A tryptophan sits on a strand of the target, a DUF4253 domain-containing protein from Pseudomonas, amid a largely hydrophobic surface where a 63-residue minibinder is modelled to dock. All structures and outcomes here are computed predictions, and none comes from an experiment.

Target sequence: MESPICLRNFTRMVAGTSFEDACAHGLTLDEQALQEWIGYQNNPISLLEQPLSALLVPVQQSCQALAAFPNGYFTSDLDPAKNFAVARHFSEVHGYELMGVGASYIGFVRAEPPDISHANVVAKDFCALYNTSDEDLQTRISAVAQAISGRTHLWLRYVE

Starting binder: MILKNMSLAEILEKAFEVAGAKEVAIIVENSDGIVLPVKAALSDDPDYYDVEFFDDSFEVKRN

Predicted starting complex, target first:
Amino acid sequence: MESPICLRNFTRMVAGTSFEDACAHGLTLDEQALQEWIGYQNNPISLLEQPLSALLVPVQQSCQALAAFPNGYFTSDLDPAKNFAVARHFSEVHGYELMGVGASYIGFVRAEPPDISHANVVAKDFCALYNTSDEDLQTRISAVAQAISGRTHLWLRYVE
Amino acid sequence: MILKNMSLAEILEKAFEVAGAKEVAIIVENSDGIVLPVKAALSDDPDYYDVEFFDDSFEVKRN
């Protein structure tokens, strides 16, 4: 089926960027940010209790989501091509479909929750996006896998 | 239409008004920059919306 014109043009523009390119960028995810992310993964209902914003338009979601990939505000943020490469990778490899891009996080939903074995595979890719010491890597993979397992939602921080 | 600094109930009120339908699927963003998908339906009880959020279901009281 045909994609909207803006979706087709954006896909063509970013086709040369890989997930490995995004990992080489080397985002920073310090311990405080990791614990915040774990909290979001563990208790998503609480996130609806904060003030909310929305854009109500009668547009195709995929075109709007792709066109809304933000440019990084700082050079340490992932740029739109790398964000798309991450989203493409998590969709193709792990079955996480992009639901949207917020100011700080890319959001995904999966049709079925992953079991712990799948969650560990996802967690390895998660941890590859962020600079992590070899000493901390296995502990972080385990914590991330536990926050992913059994859940259909996944958020990935793309700023800082 | 751009909605800012609103509760879920307030956003759903506007979403149903704009859609003119019994069900809506929207994406909202909280103050932490996190996108949150919400599906909602008009309840048999006129005081409530029925909401689905990932694997959870609950009611939201209408204004």
């Amino acid at each position: 089926m045909e994609s909207p014109i803006c979706l087709r043009n954006f896909t063509r523009m970013v086709a040369g960027t890989s997930f490995e390119d995004a990992c080489a960028h080397g985002l920073t995810l310090d311990e405080q940010a990791l614990q915040e992310w774990i909290g979001y993964q563990n208790n998503p209902i609480s996130l609806l209790e904060q003030p909310l914003s929305a854009l109500l338009v009668p547009v195709q979601q995929s075109c709007q989501a792709l066109a809304a990939f933000p440019n990084g505000y700082f050079t340490s943020d992932l740029d739109p091509a790398k964000n798309f490469a991450v989203a493409r990778h998590f969709s193709e490899v792990h079955g996480y479909e992009l639901m949207g891009v917020g100011a700080s996080y890319i959001g995904f939903v999966r049709a079925e929750p992953p079991d712990i074995s799948h969650a560990n595979v996802v967690a390895k890719d998660f941890c590859a996006l962020y600079n992590t010491s070899d000493e901390d890597l296995q502990t972080r993979i385990s914590a991330v896998a536990q926050a992913i397992s059994g859940r259909t939602h996944l958020w990935l921080r793309y700023v800082e | 239409m751009i909605l800012k600094n609103m509760s879920l109930a307030e956003i759903l009120e506007k979403a149903f008004e704009v859609a003119g339908a019994k069900e809506v699927a929207i994406i909202v963003e909280n103050s932490d920059g996190i996108v949150l998908p919400v599906k909602a339906a008009l309840s048999d009880d006129p005081d409530y919306y029925d909401v689905e959020f990932f694997d959870d279901s609950f009611e939201v009281k209408r204004n």

That tryptophan is W155, and binder residues I34, L36 and F54 gather around it. The binder's first two strands make backbone hydrogen bonds along target L52 to L56, while its loop at S31 and D32 reaches target Q50 and Y40. Each trial applies swaps to the parent sequence, the best binder so far, which is initially the starting one.

Q: What does I2V/A15S/I27L/E29K do to the binder's predicted affinity for the target?

A: It lowers it sharply, and no reliable pose emerges. In the parent, A15 rests on target L56, and E29 hydrogen-bonds to the backbone of target S53 and A103. Reversing the charge at 29 or making 15 polar could be responsible, but the swaps cannot be separated. The parent sequence stays.

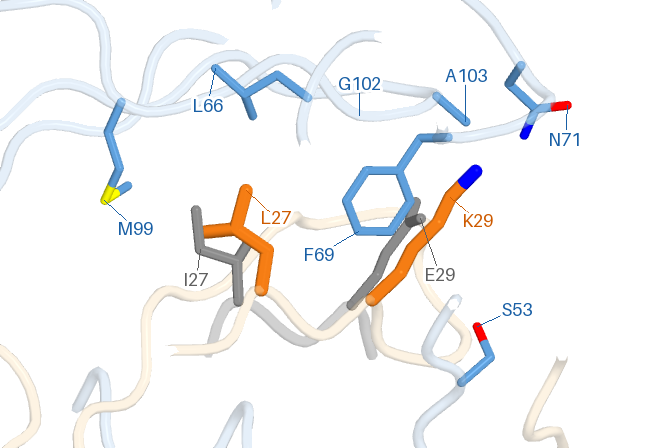
E29K and I27L near target S53, M99 and A103, with old side chains gray, new ones orange and target residues blue. Dashes in these pictures mark polar contacts in a single prediction; some don't hold up in repeat predictions, and the text doesn't count them.

Q: How would you categorise S7N/N30D: affinity-enhancing, affinity-reducing or affinity-neutral?

A: Strongly affinity-reducing, as predicted, so neither swap is kept. Binder N30 hydrogen-bonds to target Q50, whereas D30 only grazes it, and binder S31 and D32 lose their bonds to Q50 too. Aspartate lacks the amide's hydrogen-bond donor and adds a charge near D32, which may unsettle the loop. Position 7 has little contact either way.

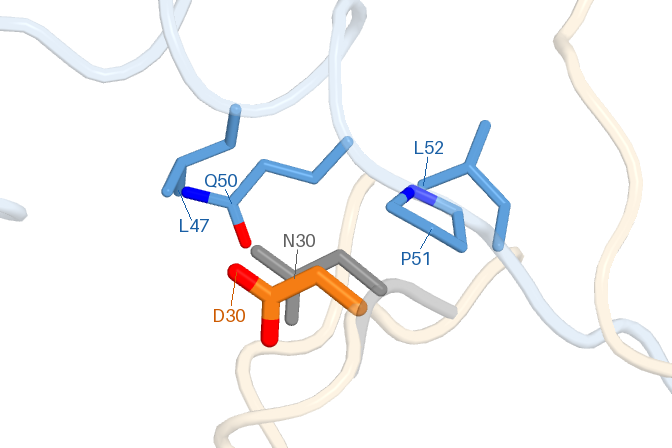
N30D with target L47, Q50, P51 and L52.

Q: Is K4Q/S31N expected to increase the binder's affinity?

A: No; no real change is expected, and the parent sequence stands. Binder position 4 only brushes target L52 and S53 with either side chain. The hydrogen bonds from binder positions 31 and 32 to target Q50 disappear, which suggests that these particular bonds are worth little.

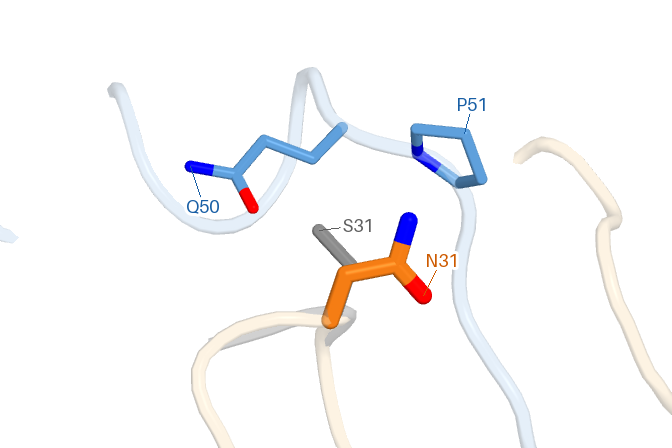
S31N beside target Q50 and P51.

Q: Might you tell me whether N5R/V18T/I27L/V28A makes this a weaker binder?

A: Yes, a much weaker one by prediction, with no dependable pose, and it is dropped. In the parent, N5 pairs with the backbone of target L52 and V28 leans on that leucine. Alanine at 28 may leave a gap there, though any of the other swaps could contribute.

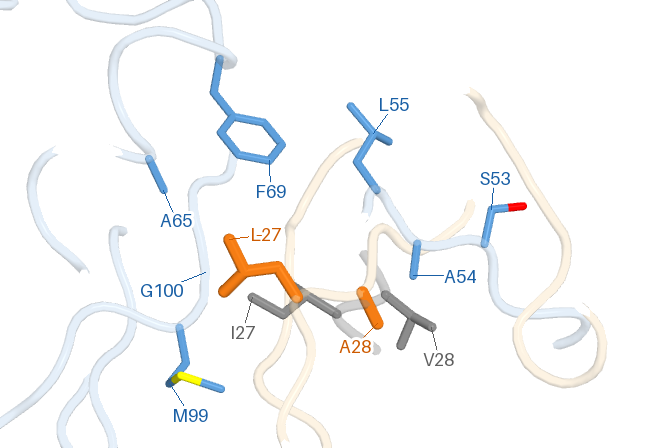
I27L and V28A with target S53, A54, L55 and M99.

Q: What does A15S/I27N/N30S/L36A do to the modelled affinity?

A: It lowers it greatly. The binder cannot be placed with confidence, and the parent sequence stays. Its L36 normally lies against target L47, L48 and W155, a space that alanine is probably too small to fill. The same trial alters the binder's contacts with target L56 and Q50, so the blame may be shared.

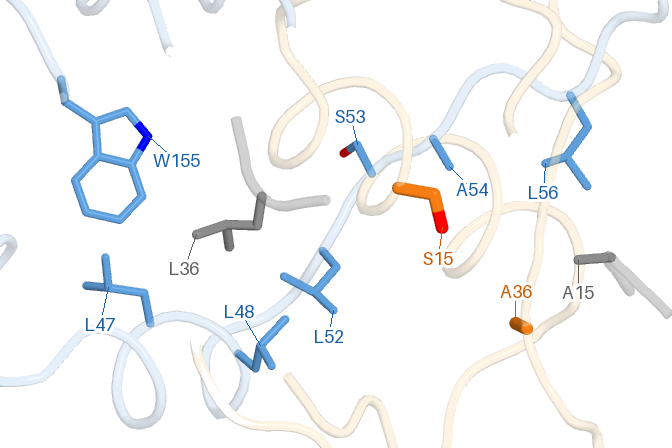
L36A and A15S laid onto the parent's pose, with target L47, L48, L56 and W155.

Q: Is I26M/F53W affinity-enhancing, affinity-reducing or affinity-neutral?

A: Affinity-reducing by a wide predicted margin, and it is discarded. Binder W53 meets target P44, I45 and L48 just as F53 does, and position 26 gives up only a glancing touch on target L56. The contacts do not explain this result.

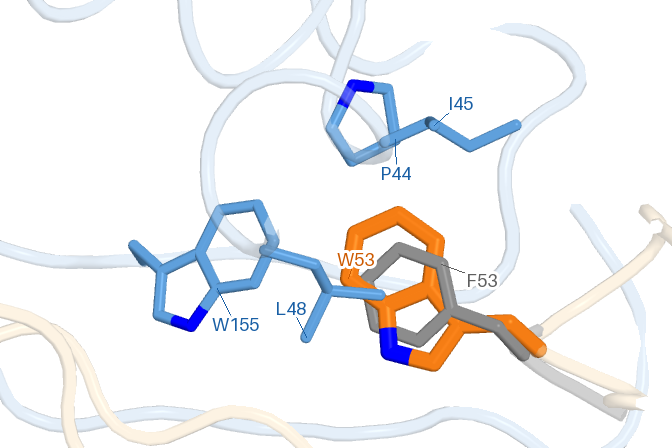
F53W with target P44, I45, L48 and W155.

Q: Is M6K/S31P/V38L/F54L expected to increase affinity?

A: No; a decrease is expected, so the parent sequence remains. Binder F54 sits among target P44, M99, V109, H153 and W155, but L54 reaches only P44 and H153. Binder P31 gains packing against target Q50 and P51, and binder L38 against target L48. A less filled pocket plausibly outweighs those gains, although F54L is not tested alone.

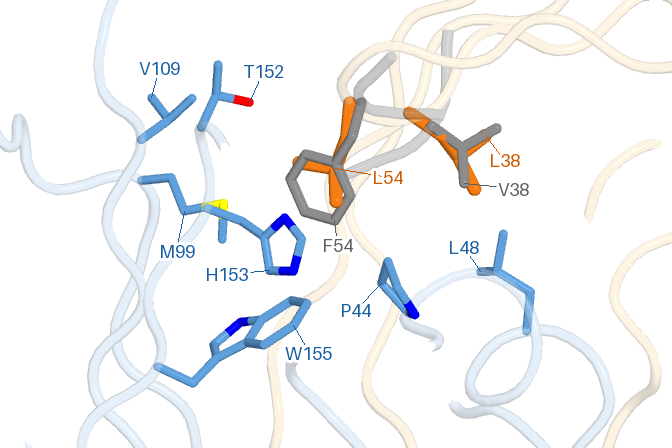
F54L and V38L with target P44, L48, M99, V109, H153 and W155.

Q: I wonder, does V28F/E29S/L36F/D55S make the binder weaker?

A: Yes, far weaker in the prediction, without a credible pose, and nothing carries forward. Binder V28 already touches target L52, and binder L36 touches target L47, L48 and W155, so phenyl rings may crowd both sites. Serine at 29 may also be too short to reach target A103.

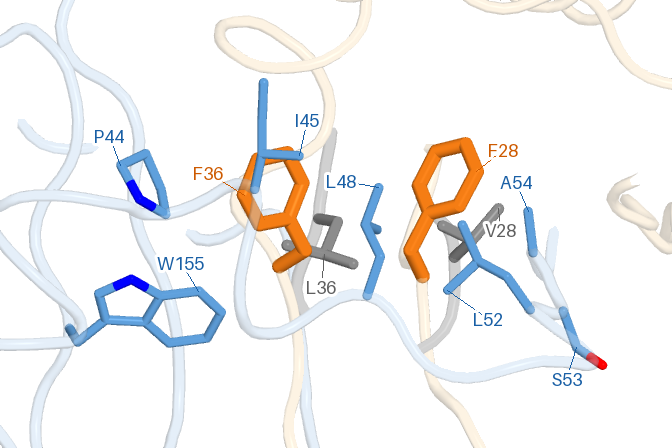
L36F and V28F with target L48, L52 and W155.

Q: What does L8F/E29R do to the computed affinity?

A: It lowers it steeply and leaves the pose uncertain, so the parent sequence holds. As with E29K, a positive side chain replaces the glutamate beside target G102 and A103, and backbone NH groups generally suit a carboxylate better. That reading is tentative, since binder L8, which rests on target L52, also grows here.

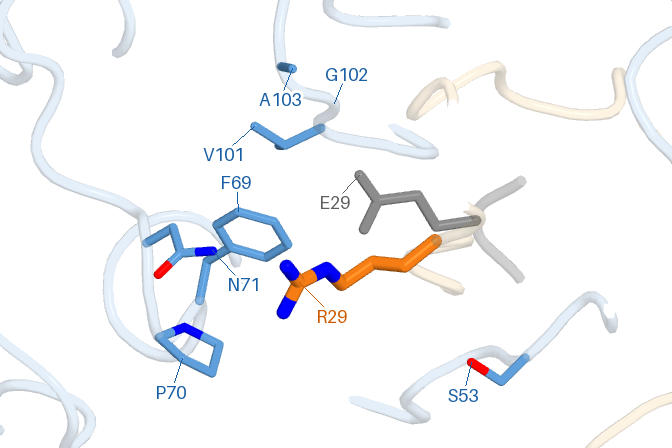
E29R with target S53, F69, G102 and A103.

Q: Where does M1L/S7I/A15I/I34W belong: affinity-enhancing, affinity-reducing or affinity-neutral?

A: It is predicted to be heavily affinity-reducing, yields no trustworthy pose and is set aside. Binder I34 nestles among target Y40, L47, Y105 and W155, where tryptophan may not fit. Binder M1 and A15 both lie against target L56, so their swaps could disturb that patch too.

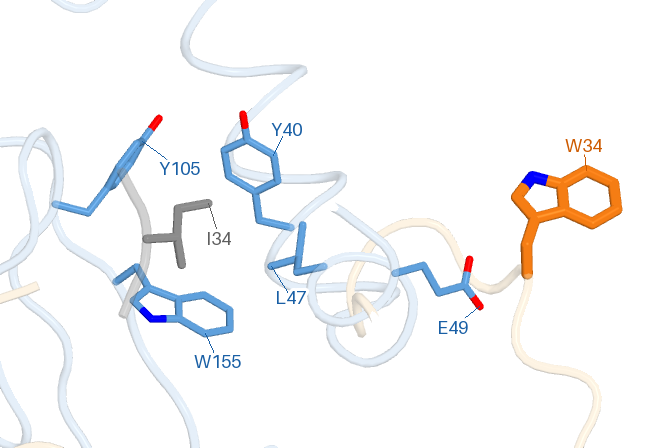
I34W laid onto the parent's pose, with target Y40, L47, Y105 and W155.

Q: Is N5M/L8Y/F54L/D56I expected to raise affinity?

A: No; a large decrease is expected, with no settled pose, and the parent sequence stays. The binder again loses its ring at 54, while L8 beside target L52 and D56 beside target I45 change as well. The earlier trial with F54L retains a pose, so the accompanying swaps probably matter.

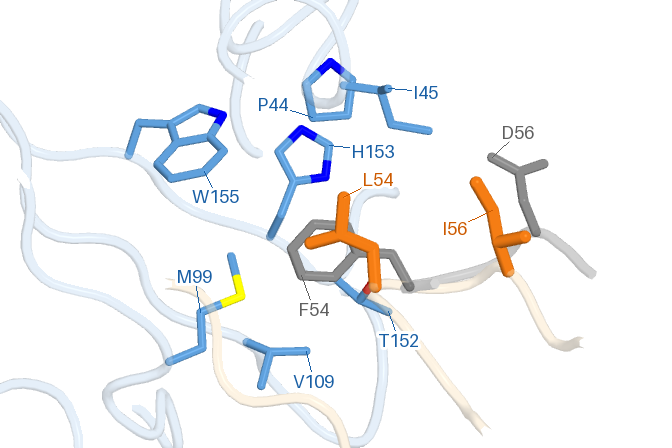
F54L and D56I with target P44, I45, H153 and W155.

Q: Could you tell me if I27T/V35F makes this a weaker binder?

A: Yes, much weaker as modelled. Its placement is unreliable and it is not kept. Binder V35 lies on target G100 and V101 while its backbone hydrogen-bonds to W155, a close approach that may leave little room for a ring. Binder I27 hardly meets the target, so threonine there might act through the binder's own fold.

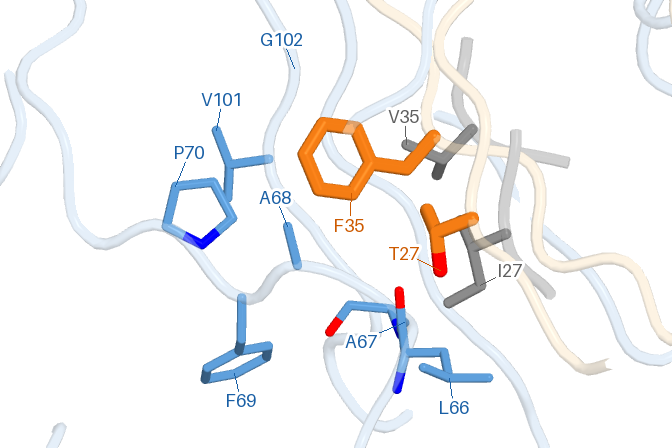
V35F and I27T with target F69, V101 and G102.

Q: What does M6K/A25N/I34L/F53V do to the predicted affinity?

A: It raises it, and this becomes the parent sequence. Binder L34 keeps target Y40, L47, Y105 and W155 as neighbours, while the smaller V53 holds target I45 and L48 but leaves P44. Binder K6 preserves the backbone bond to target L52, and N25 makes no lasting contact. Elsewhere, binder N30 now meets target L47 and binder F58 meets target I45. The nonpolar side chains may fit the target helix more comfortably, but no single swap can take the credit.

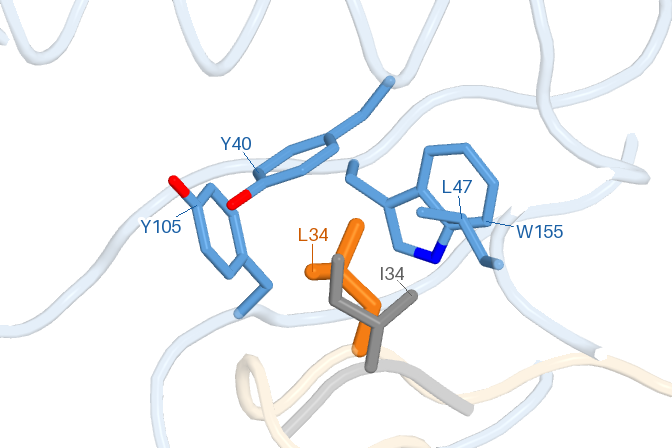
I34L with target Y40, L47, Y105 and W155.

Q: How would you categorise S31P/D56E: affinity-enhancing, affinity-reducing or affinity-neutral?

A: Affinity-enhancing in the prediction, and both swaps join the parent sequence. Binder P31 trades serine's hydrogen bonds for packing against target Q50 and P51, and E56 touches target I45 as D56 does. Proline may steady the loop, though the glutamate could contribute. S31P also appears in the less favorable trial with F54L, so it guarantees nothing.

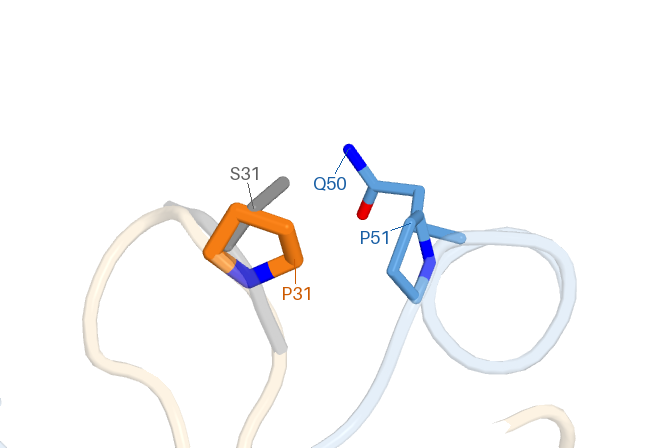
S31P beside target Q50 and P51.

Q: Is K4T/P31S/L34I/F54L expected to increase affinity?

A: No; a steep decrease is expected, with no convincing pose, and the parent sequence is unchanged. Binder positions 31 and 34 return to their starting residues, which are compatible with docking. Suspicion therefore falls on removing the F54 ring from beside target W155, although K4T cannot be excluded.

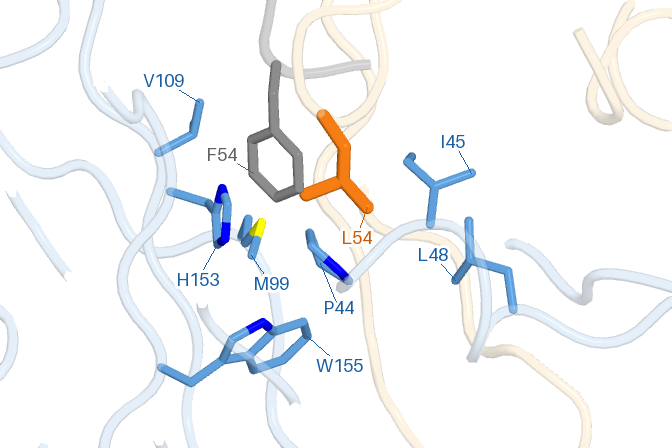
F54L with target P44, M99, V109, H153 and W155.

Q: Would you say M1V/I27Y/P31N/V35H makes the binder weaker?

A: Yes, far weaker by computation, and it is dropped. Binder V1 keeps its backbone bond to target L56 but loses the packing, and N31 only skims target Q50 and P51. At binder position 35, the contacts shift from target M99 and G100 to V101 and G102, and binder G33 loses its backbone bond to target S104. The larger histidine may be displacing the strand.

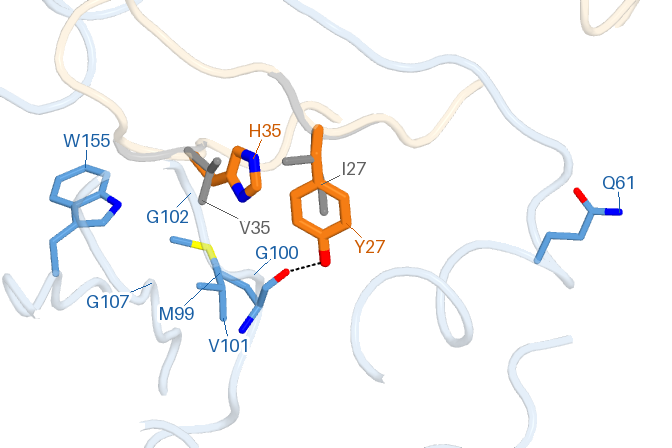
V35H and I27Y with target M99, G100, V101, G102 and W155.

Q: What does D32T/V35Y do to the expected affinity?

A: It lowers it greatly, so the parent sequence stays. Binder T32 lacks aspartate's hydrogen bond to target Y40. Binder Y35 spreads across target M99 to G102, yet binder G33 loses its backbone pairing with target S104 and Y105. Taken with phenylalanine and histidine at 35, this suggests that a ring pries the strand away, even when it touches more of the target.

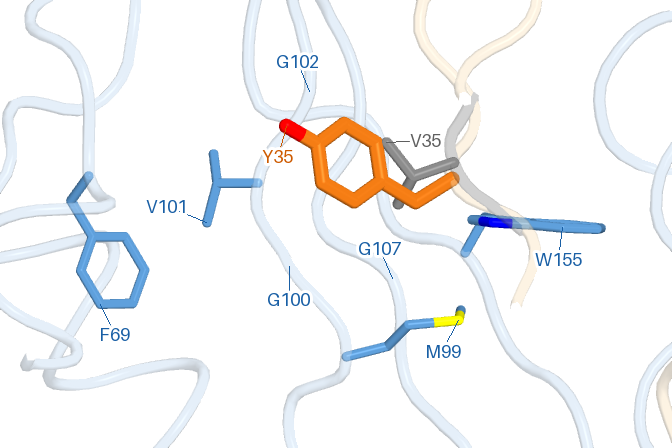
V35Y with target M99, G100, V101, G102 and W155.

The best design overall carries M6K/A25N/S31P/I34L/F53V/D56E. It is predicted to bind far better than the starting binder, and its interface is modelled with confidence.

Final binder: MILKNKSLAEILEKAFEVAGAKEVNIIVENPDGLVLPVKAALSDDPDYYDVEVFDESFEVKRN

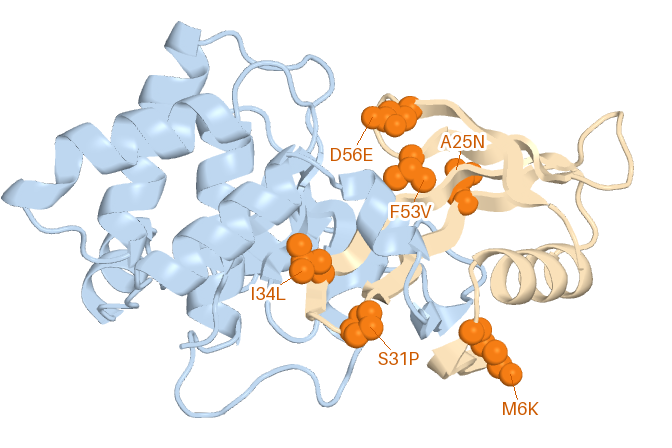
The final complex, with the target pale blue, the binder pale orange and the side chains that differ from the start as orange spheres.

So what does this target want from a binder? The predictions favor backbone pairing as the foundation: binder positions 1, 3, 5, 6 and 29 along target L52 to L56, and binder G33 against target S104 and Y105. Around target W155 they favor medium aliphatic side chains at binder 34 and 36, a compact valine at 35 and phenylalanine at 54. Valine at 53 suffices against target I45 and L48, while binder M1, L3, L8, I11, A15 and V28 cover the target's L52 and L56. In and around the binder's loop, they favor E29 toward target A103, N30 toward target Q50, P31 against target P51 and D32 toward target Y40.

The predictions disfavor designs with rings at binder 35, tryptophan at 34 or 53, a smaller or larger residue at 28 or 36, leucine at 54, a positive charge at 29 or aspartate at 30. Every trial that replaces binder I27 also fares poorly, despite its faint contact. Because the swaps always come in groups, each of these preferences is an inference from combinations.